A proline set within a helix marks this site on a DUF1330 domain-containing protein from Myxococcia. Its ring lies among small, mostly nonpolar helical residues, with β-strands alongside. The binder is a nanobody (VHH) of 113 residues, numbered sequentially along the chain rather than by an antibody scheme. All structures and binding outcomes here are computed, and none has been measured.

Target sequence, possibly one domain of the protein: MPTYLSAIITVKNPEKLKEYISQVPATMAPFGATLVFRGKVHTVLNGEEKHHIEAVFSFESAAKIEAWYQSDAYQSLIPVRDEGANMTISILEGF

Starting nanobody: QVQLQESGGGLVQAGGSLRLSCAASGNTDDINGMGWYRQAPGKEREFVAAISITRKAYYADSVKGRFTISRDNAKNTVYLQMNSLKPEDTAVYYCASDFTEYWGQGTQVTVSS

In silico complex, binder last:
């Protein structure tokens, strides 16, 4: 059963967000993250726009995602993340 | 749009050392994280080490204290210094960039007992 990390991102400070994003790949490497997609919202076809960027990563399991999120490496990035963006980060189970 | 090329593999006796290099070319402006993975025959590819653009390094438990990852951002090159090599380190070593988006072709490391 596929397991995904989903991030829905509203930019607050582009330079702080870039600082965060540039450091995230190395924190995920020990946990086996693979990029599925990332994109900027181009056009909203229906509904209300509430975010600027969407990103999805594949992991072996929810346990791997939880271990990454709680790791010292990732936790140390949360201050710069919150300066840079409002993010909703979710674990998704495929069906 | 990004090409990764590994070098430095070879045959070495147990206890010896090797230094792997991974050079990135192409559209390298957005490469942030780089790392090393390895795959032994009949086994799944496993994480070895990764390094961030700010040179923060992360290691698998099996290589901590023996392997050191470093990077030269001006050359878009990442290095893996492998010391105190063991037969269990025998594998094809692959370089990968950000979230395993790009992979090199691999370089063979063989550690004889």
């Amino acid at each position: 059963m596929p397991t995904y990390l989903s991030a829905i991102i509203t930019v607050k400070n582009p330079e702080k967000l870039k600082e965060y994003i540039s450091q995230v790949p190395a924190t995920m490497a020990p946990f086996g993250a693979t990029l599925v997609f990332r994109g900027k919202v181009h056009t909203v076809l229906n509904g209300e726009e509430k975010h600027h960027i969407e990103a999805v990563f594949s992991f072996e399991s929810a346990a791997k995602i939880e271990a990454w999120y709680q790791s010292d490496a990732y936790q140390s990035l949360i201050p710069v993340r919150d300066e840079g963006a409002n993010m909703t980060i979710s674990i998704l189970e495929g069906f | 749009q990004v090409q990764l090329q590994e070098s430095g593999g070879g045959l070495v006796q147990a206890g010896g050392s090797l230094r792997l290099s991974c050079a990135a070319s192409g559209n390298t402006d957005d490469i942030n994280g780089m790392g090393w993975y390895r795959q032994a025959p009949g086994k799944e590819r496993e994480f070895v080490a990764a390094i961030s653009i700010t040179r923060k390094a992360y290691y698998a438990d099996s290589v901590k204290g023996r392997f050191t990852i470093s990077r030269d951002n001006a050359k878009n090159t990442v290095y893996l210094q492998m010391n105190s090599l063991k037969p269990e380190d025998t594998a094809v070593y692959y370089c990968a960039s950000d979230f395993t988006e790009y992979w090199g072709q691999g370089t063979q490391v063989t550690v004889s007992s």

At the start, the nanobody's CDR3 meets that proline, target Pro25, and reaches the strands, where binder Glu101 forms a salt bridge with target Arg38. CDR1 and CDR2 lie along the helix, and framework Phe47 rests on target Ala29 and Pro30. Each trial mutates the nanobody and is compared with the reference, the best design up to that point.

Trial 1 makes p.Asn32Ile in CDR1, where the asparagine rests against target Ser22. The variant is far less likely to bind, by the model, and has no reliable placement on the target. A branched hydrocarbon may be a poor substitute for an amide beside a serine hydroxyl.

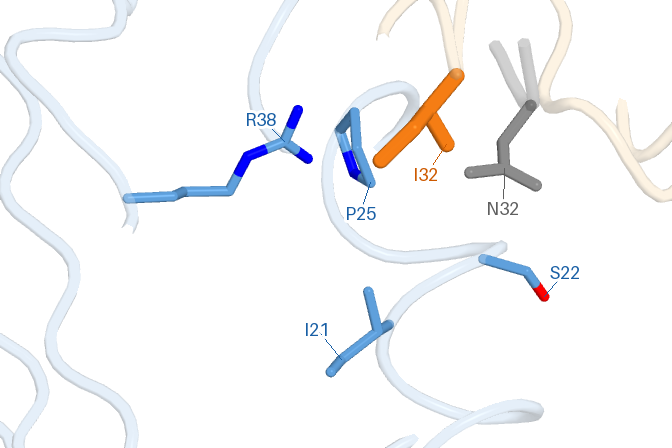
Close-up of p.Asn32Ile with target Ile21, Ser22, Pro25 and Arg38, showing the old side chain in gray, the new one in orange and the target's residues in blue. Each close-up shows one of several predicted models, with close polar atoms joined by dashes; the text goes by what most predictions agree on, which may be fewer bonds.

Trial 2 combines p.Gly33Lys in CDR1 with p.Phe99Ile in CDR3. The glycine grazes target Pro25, while the phenylalanine packs against target Val24, Pro25, Met28, Leu35 and Phe57 and makes a backbone-to-backbone hydrogen bond with Leu35. The pair is predicted to destabilize the complex greatly, leaving no trustworthy pose. Crowding by lysine or the loss of the aromatic ring could be responsible.

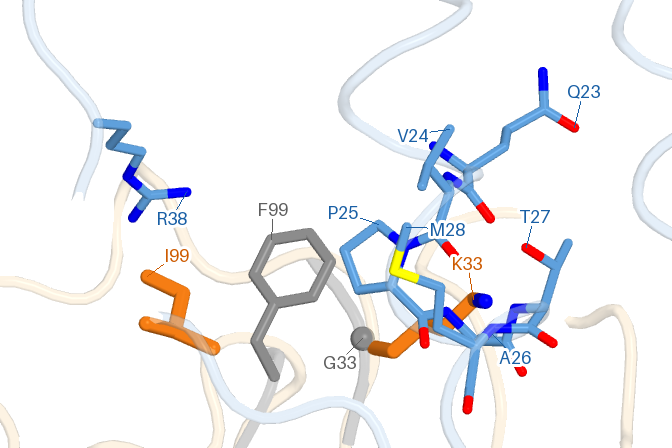
p.Gly33Lys and p.Phe99Ile, overlaid on the reference pose, with target residues Gln23 to Met28 and Arg38.

Trial 3 introduces p.Thr100Phe at a CDR3 position that only brushes target Ala33 and Thr34. The result is far inferior by the score, and its position on the target is uncertain. The light contact made by threonine need not mean there is room for a phenyl ring.

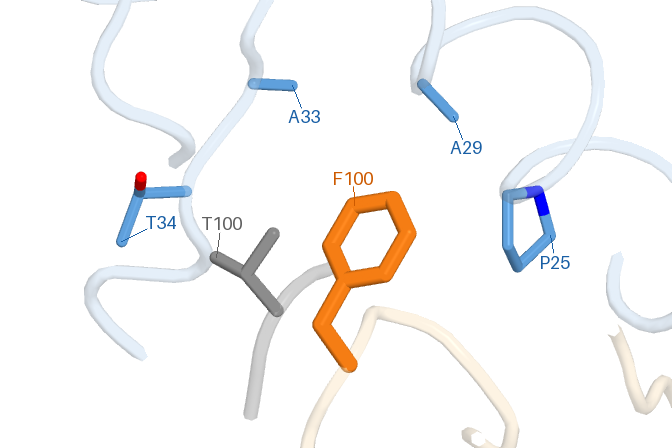
p.Thr100Phe with target Pro25, Ala29, Ala33 and Thr34.

Trial 4 pairs p.Thr54Val in CDR2 with p.Phe99Tyr. The threonine hardly reaches target Gln23, and the phenylalanine occupies the nonpolar patch around target Met28. This design is more likely to bind, by the model, and becomes the reference with both mutations. Val54 now packs against Gln23. Tyr99 keeps target Pro25, Met28, Leu35 and Phe57 and adds Thr34, though the Val24 contact and the backbone hydrogen bond drop out. Valine may suit the glutamine's methylene groups, and tyrosine preserves aromatic packing, but neither can be credited alone.

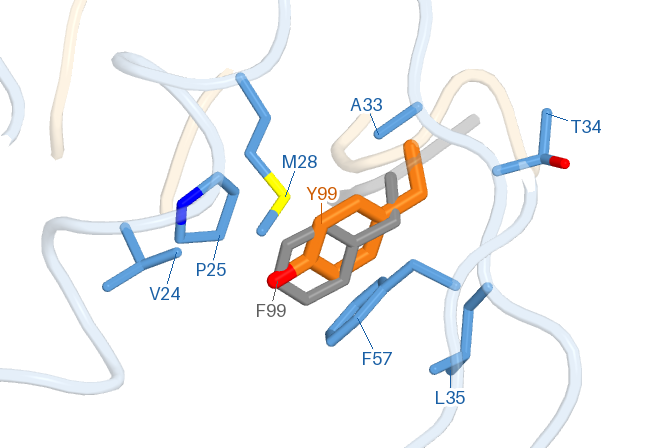
p.Phe99Tyr with target Val24, Pro25, Met28, Ala33, Thr34, Leu35 and Phe57.

In trial 5, p.Tyr58Asn replaces a CDR2 ring that lies across target Ala26 and Ala73. A large destabilization of the complex is predicted, and no dependable binding geometry emerges. A short amide probably cannot cover these alanines as a broad aromatic face does.

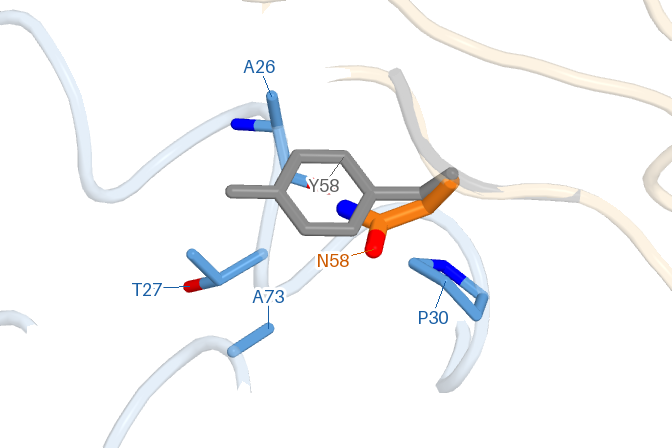
p.Tyr58Asn, overlaid on the reference pose, with target Ala26, Thr27, Pro30 and Ala73.

Trial 6 places two aromatics in CDR2, p.Ser52Trp and p.Val54Tyr. The serine skims target Ala26, and the valine sits against target Gln23. By the score the variant is far inferior, with no convincing pose. The loop may run too close to the helix for so much bulk, though either ring could be the cause.

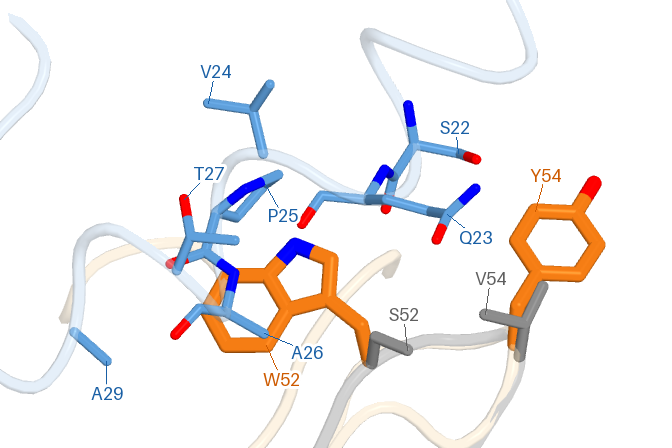
p.Ser52Trp and p.Val54Tyr, overlaid on the reference pose, with target residues Ser22 to Thr27 and Ala29.

Trial 7 joins p.Tyr58Asp, at the ring covering target Ala26 and Ala73, to p.Tyr99Phe, which restores the original residue on the patch around target Met28. Binding is much less likely, by the model, and the nanobody cannot be placed with confidence. Since the starting design accommodates Phe99, suspicion falls mainly on the short, charged aspartate facing methyl groups.

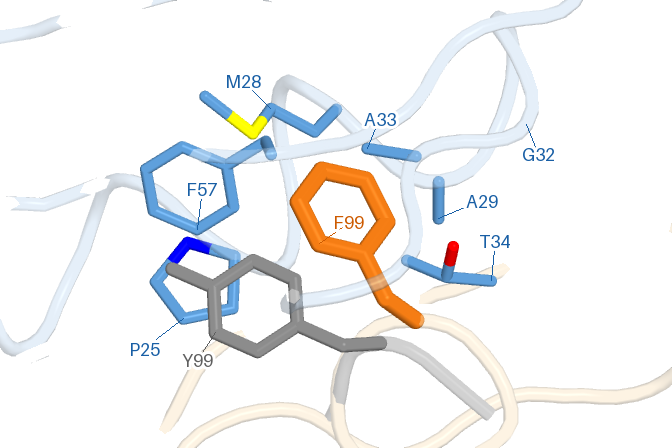
p.Tyr99Phe, overlaid on the reference pose, with target Pro25, Met28, Ala29, Gly32, Ala33, Thr34 and Phe57.

Trial 8 makes p.Tyr58Ser and p.Asp98Glu. The tyrosine contacts target Ala26 and Ala73, and the CDR3 aspartate lies against target Pro25. Together they are predicted to destabilize the complex severely, and the pose is unresolved. Losing the ring could be enough to explain this, so the effect of the longer acid remains unknown.

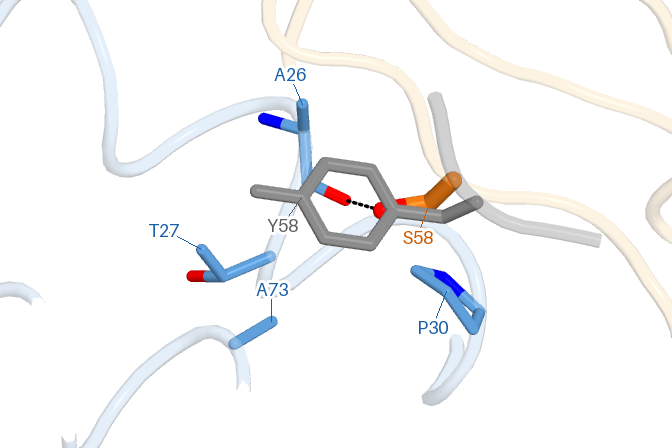
p.Tyr58Ser with target Ala26, Thr27, Pro30 and Ala73.

Trial 9 tests p.Asp98Val alone, exchanging the acid beside target Pro25 for a nonpolar branch. It is far inferior by the score. Val98 nevertheless touches target Pro25, Ala26 and Ala29, and binder Asn32 gains Pro25, while binder Tyr99 loses target Thr34. The wider contact does not explain the result; aspartate may help to hold the shape of CDR3.

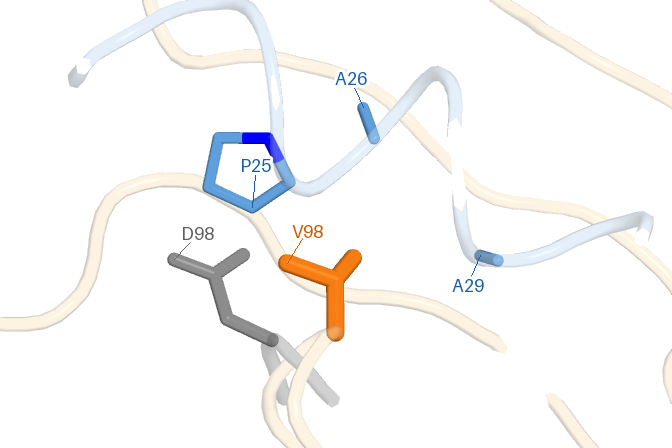
p.Asp98Val with target Pro25, Ala26 and Ala29.

Trial 10 couples p.Asn32Thr with p.Asp98Phe, changing residues that touch target Ser22 and Pro25, respectively. The model rates this variant less likely to bind. Thr32 keeps Ser22, Phe98 spreads over target Pro25, Ala26 and Ala29, and binder Tyr37 gains a hydrogen bond to the Ala29 backbone. However, binder Ile53 leaves Ser22 and binder Tyr99 leaves target Thr34. The new packing may come at the expense of the fit elsewhere.

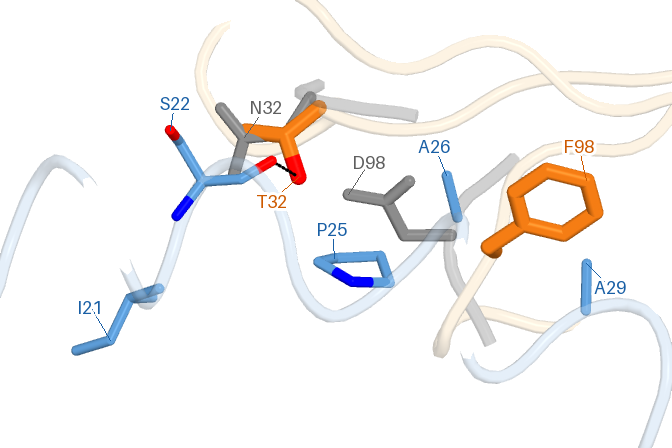
p.Asn32Thr and p.Asp98Phe with target Ile21, Ser22, Pro25, Ala26 and Ala29.

In trial 11, p.Ser52Lys lengthens the side chain that just reaches target Ala26. The complex is predicted to be strongly destabilized, and no credible arrangement is found. As with the earlier tryptophan, space is a plausible problem, and the alanine offers no partner for a charge.

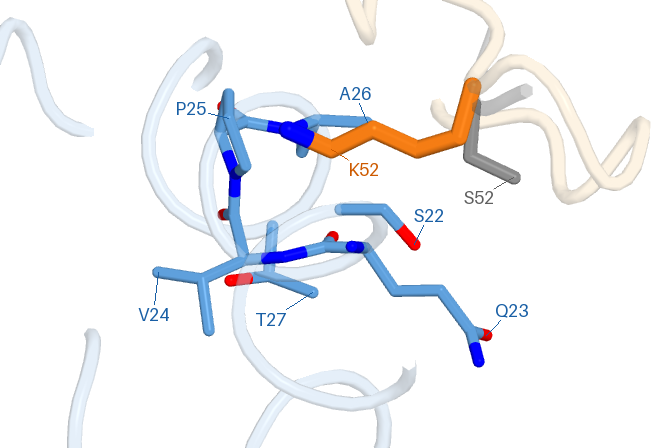
p.Ser52Lys, overlaid on the reference pose, with target residues Ser22 to Thr27.

Trial 12 makes p.Val54His at the CDR2 contact with target Gln23. The variant is inferior by the score. Histidine still packs against Gln23, so the contacts alone give no explanation. A compact aliphatic group may simply fit there more closely than a polar ring.

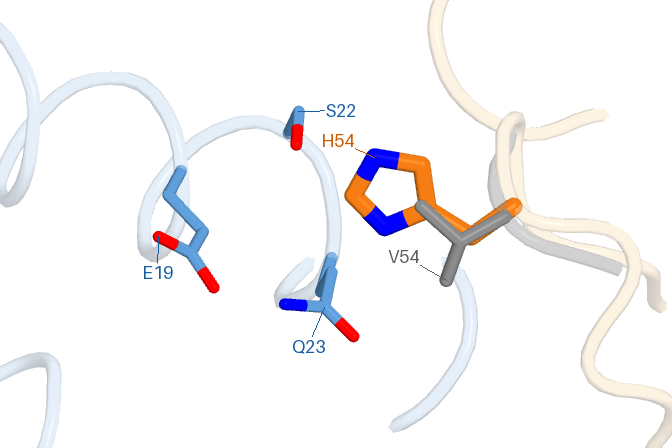
p.Val54His with target Glu19, Ser22 and Gln23.

Trial 13 carries p.Lys56Asn and p.Tyr58Arg, both in CDR2. The lysine has only a glancing contact with target Ser76, while the tyrosine lies on target Ala26 and Ala73. This combination is far less likely to bind, by the model, and lacks a settled pose. Arginine's length may be no replacement for an uncharged ring, although the mutation at 56 could also contribute.

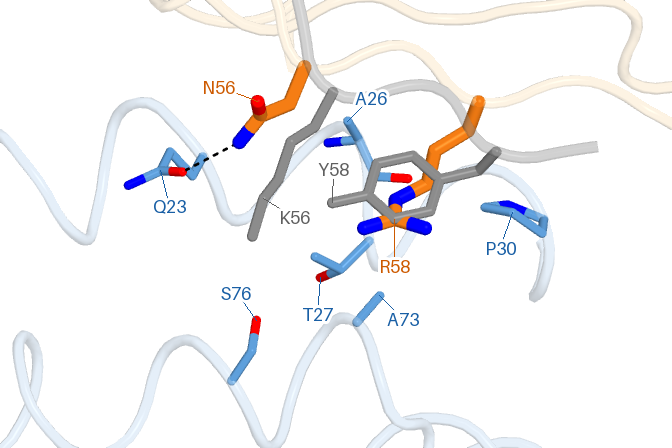
p.Lys56Asn and p.Tyr58Arg with target Gln23, Ala26, Thr27, Pro30, Ala73 and Ser76.

Trial 14 takes p.Asn32Thr by itself, again replacing the amide next to target Ser22. The prediction is a large destabilization of the complex, with no reliable pose. Threonine is polar, so polarity alone seems insufficient; it shares with isoleucine a β-branch that the loop may tolerate poorly. The milder loss in trial 10 suggests that Phe98 partly offsets this mutation.

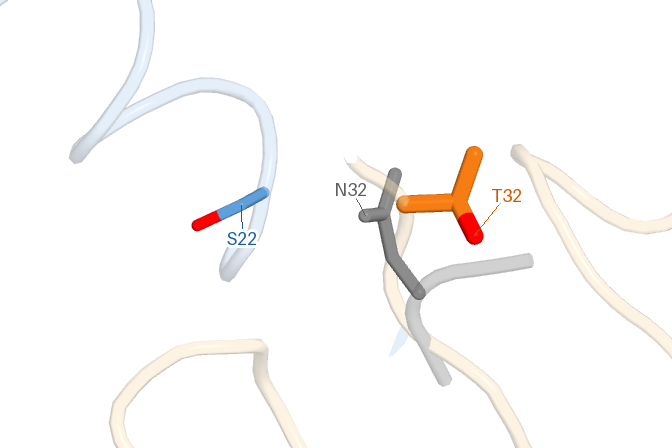
p.Asn32Thr with target Ser22.

Trial 15 combines p.Ala50Trp and p.Tyr58Ile in CDR2. The alanine lightly touches target Ala26 and Ala29, and the tyrosine spans target Ala26 and Ala73. The pair is far inferior by the score, and its binding geometry is undetermined. Tryptophan may crowd the helix, isoleucine may lack the necessary flat surface, or both.

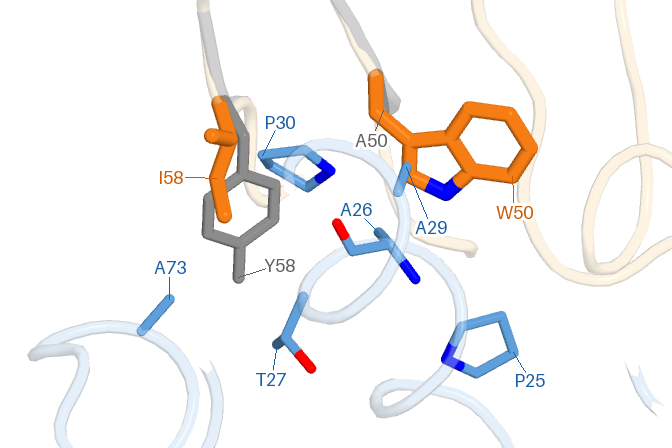
p.Ala50Trp and p.Tyr58Ile, overlaid on the reference pose, with target Pro25, Ala26, Thr27, Ala29, Pro30 and Ala73.

Trial 16 makes p.Ile53His and p.Tyr99Val. The CDR2 isoleucine rests on target Ser22, and the tyrosine on target Pro25, Met28, Thr34, Leu35 and Phe57. By the model, the variant is less likely to bind. His53 retains Ser22. Val99 keeps Pro25, Met28 and Phe57, adds target Ala33 and recovers the backbone hydrogen bond to Leu35, but no longer packs against Thr34 or Leu35. A smaller side chain probably fills the patch less well, though the histidine may share the cost.

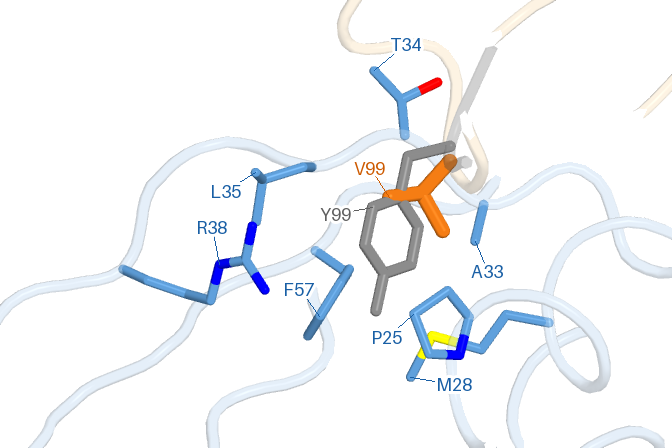
p.Tyr99Val with target Pro25, Met28, Ala33, Thr34, Leu35, Arg38 and Phe57.

Trial 17 adds a methyl group through p.Gly33Ala, at a CDR1 position with no consistent target contact in the reference. The mutation is predicted to stabilize the complex and is carried into the new reference. Binder Ala33 packs against target Pro25 and Ala26. The methyl likely fills a small nonpolar gap, one that the lysine of trial 2 may overfill, and it could also stiffen the loop.

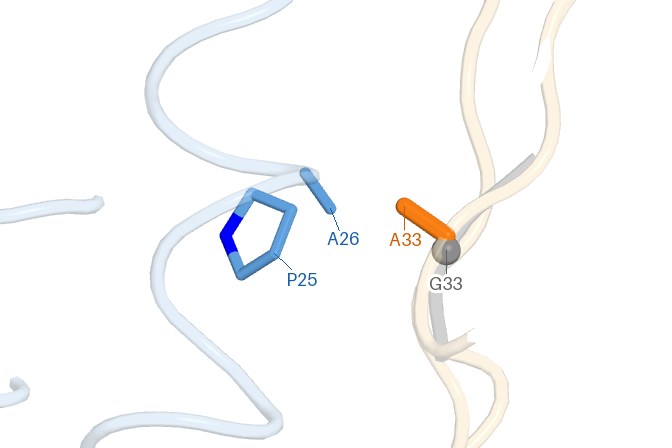
p.Gly33Ala with target Pro25 and Ala26.

In trial 18, p.Ser52Ala removes the hydroxyl from the residue skimming target Ala26. The score ranks it inferior to the reference. Ala52 makes only faint contact with target Ser22 and Ala26; binder Asn32 gains target Pro25, but binder Ile53 loses Ser22. Small size is apparently not enough, and the hydroxyl may help to position CDR2.

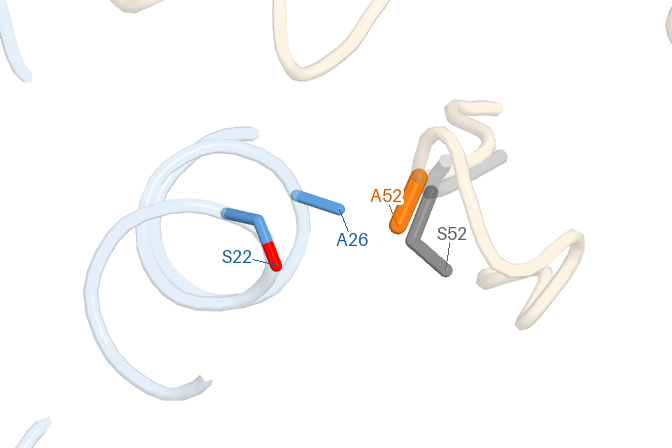
p.Ser52Ala with target Ser22 and Ala26.

Trial 19 brings together p.Val54Ala and p.Asp98Leu, at residues lying against target Gln23 and Pro25, respectively. The variant is much less likely to bind, by the model, and yields no trustworthy pose. Alanine may fall short of Gln23, and leucine repeats the nonpolar substitution seen in trials 9 and 10, but their effects cannot be separated.

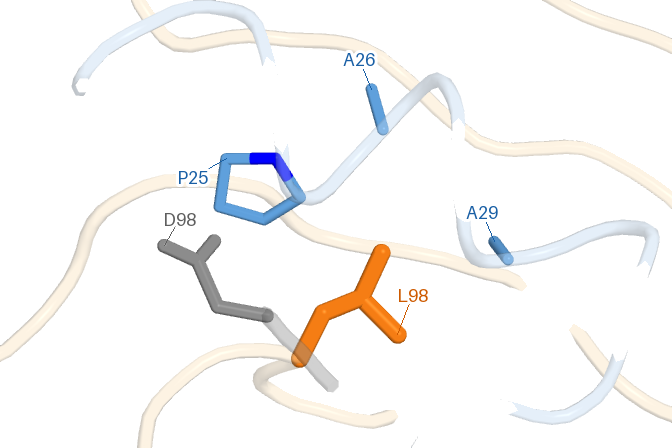
p.Asp98Leu with target Pro25, Ala26 and Ala29.

The best design overall comes from trial 17 and carries p.Gly33Ala, p.Thr54Val and p.Phe99Tyr. It is far superior to the starting nanobody by the score, and its predicted interface has moderate confidence.

Final nanobody: QVQLQESGGGLVQAGGSLRLSCAASGNTDDINAMGWYRQAPGKEREFVAAISIVRKAYYADSVKGRFTISRDNAKNTVYLQMNSLKPEDTAVYYCASDYTEYWGQGTQVTVSS

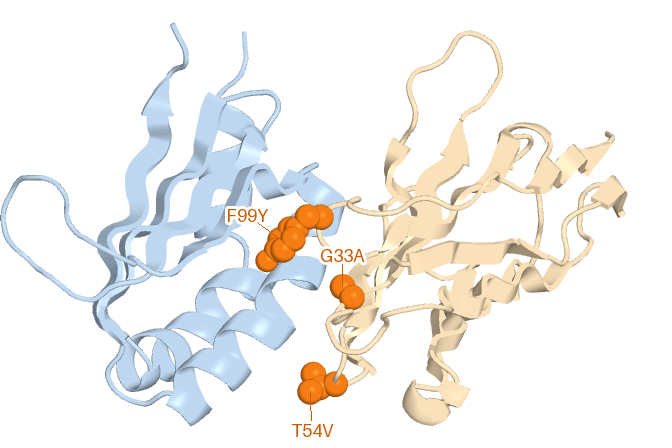
The whole final complex, with the target in pale blue, the binder in pale orange and the side chains that differ from the start as orange spheres.

The predictions favor a binder that fits closely around target Pro25 and Ala26, with aromatic rings on either side. Binder Tyr58 covers target Ala26 and Ala73, and every variant lacking it is predicted to fare far worse, although only asparagine is tested alone. Binder Tyr99 covers Pro25, Met28, Thr34, Leu35 and Phe57 of the target; its advantage over phenylalanine is not isolated. Between them, alanine at binder position 33 supplies a methyl against Pro25 and Ala26.

Along the helix, the favored design has compact aliphatic side chains, Ile53 on target Ser22 and Val54 on target Gln23, while framework Phe47, never varied, lies on target Ala29 and Pro30. The predictions also favor retaining the binder's short polar residues Asn32, Ser52 and Asp98. They argue against β-branching at binder position 32, against long or bulky side chains at 52 and 100 and possibly at 33 and 50, and against nonpolar replacements at 98, even when these touch more of the target.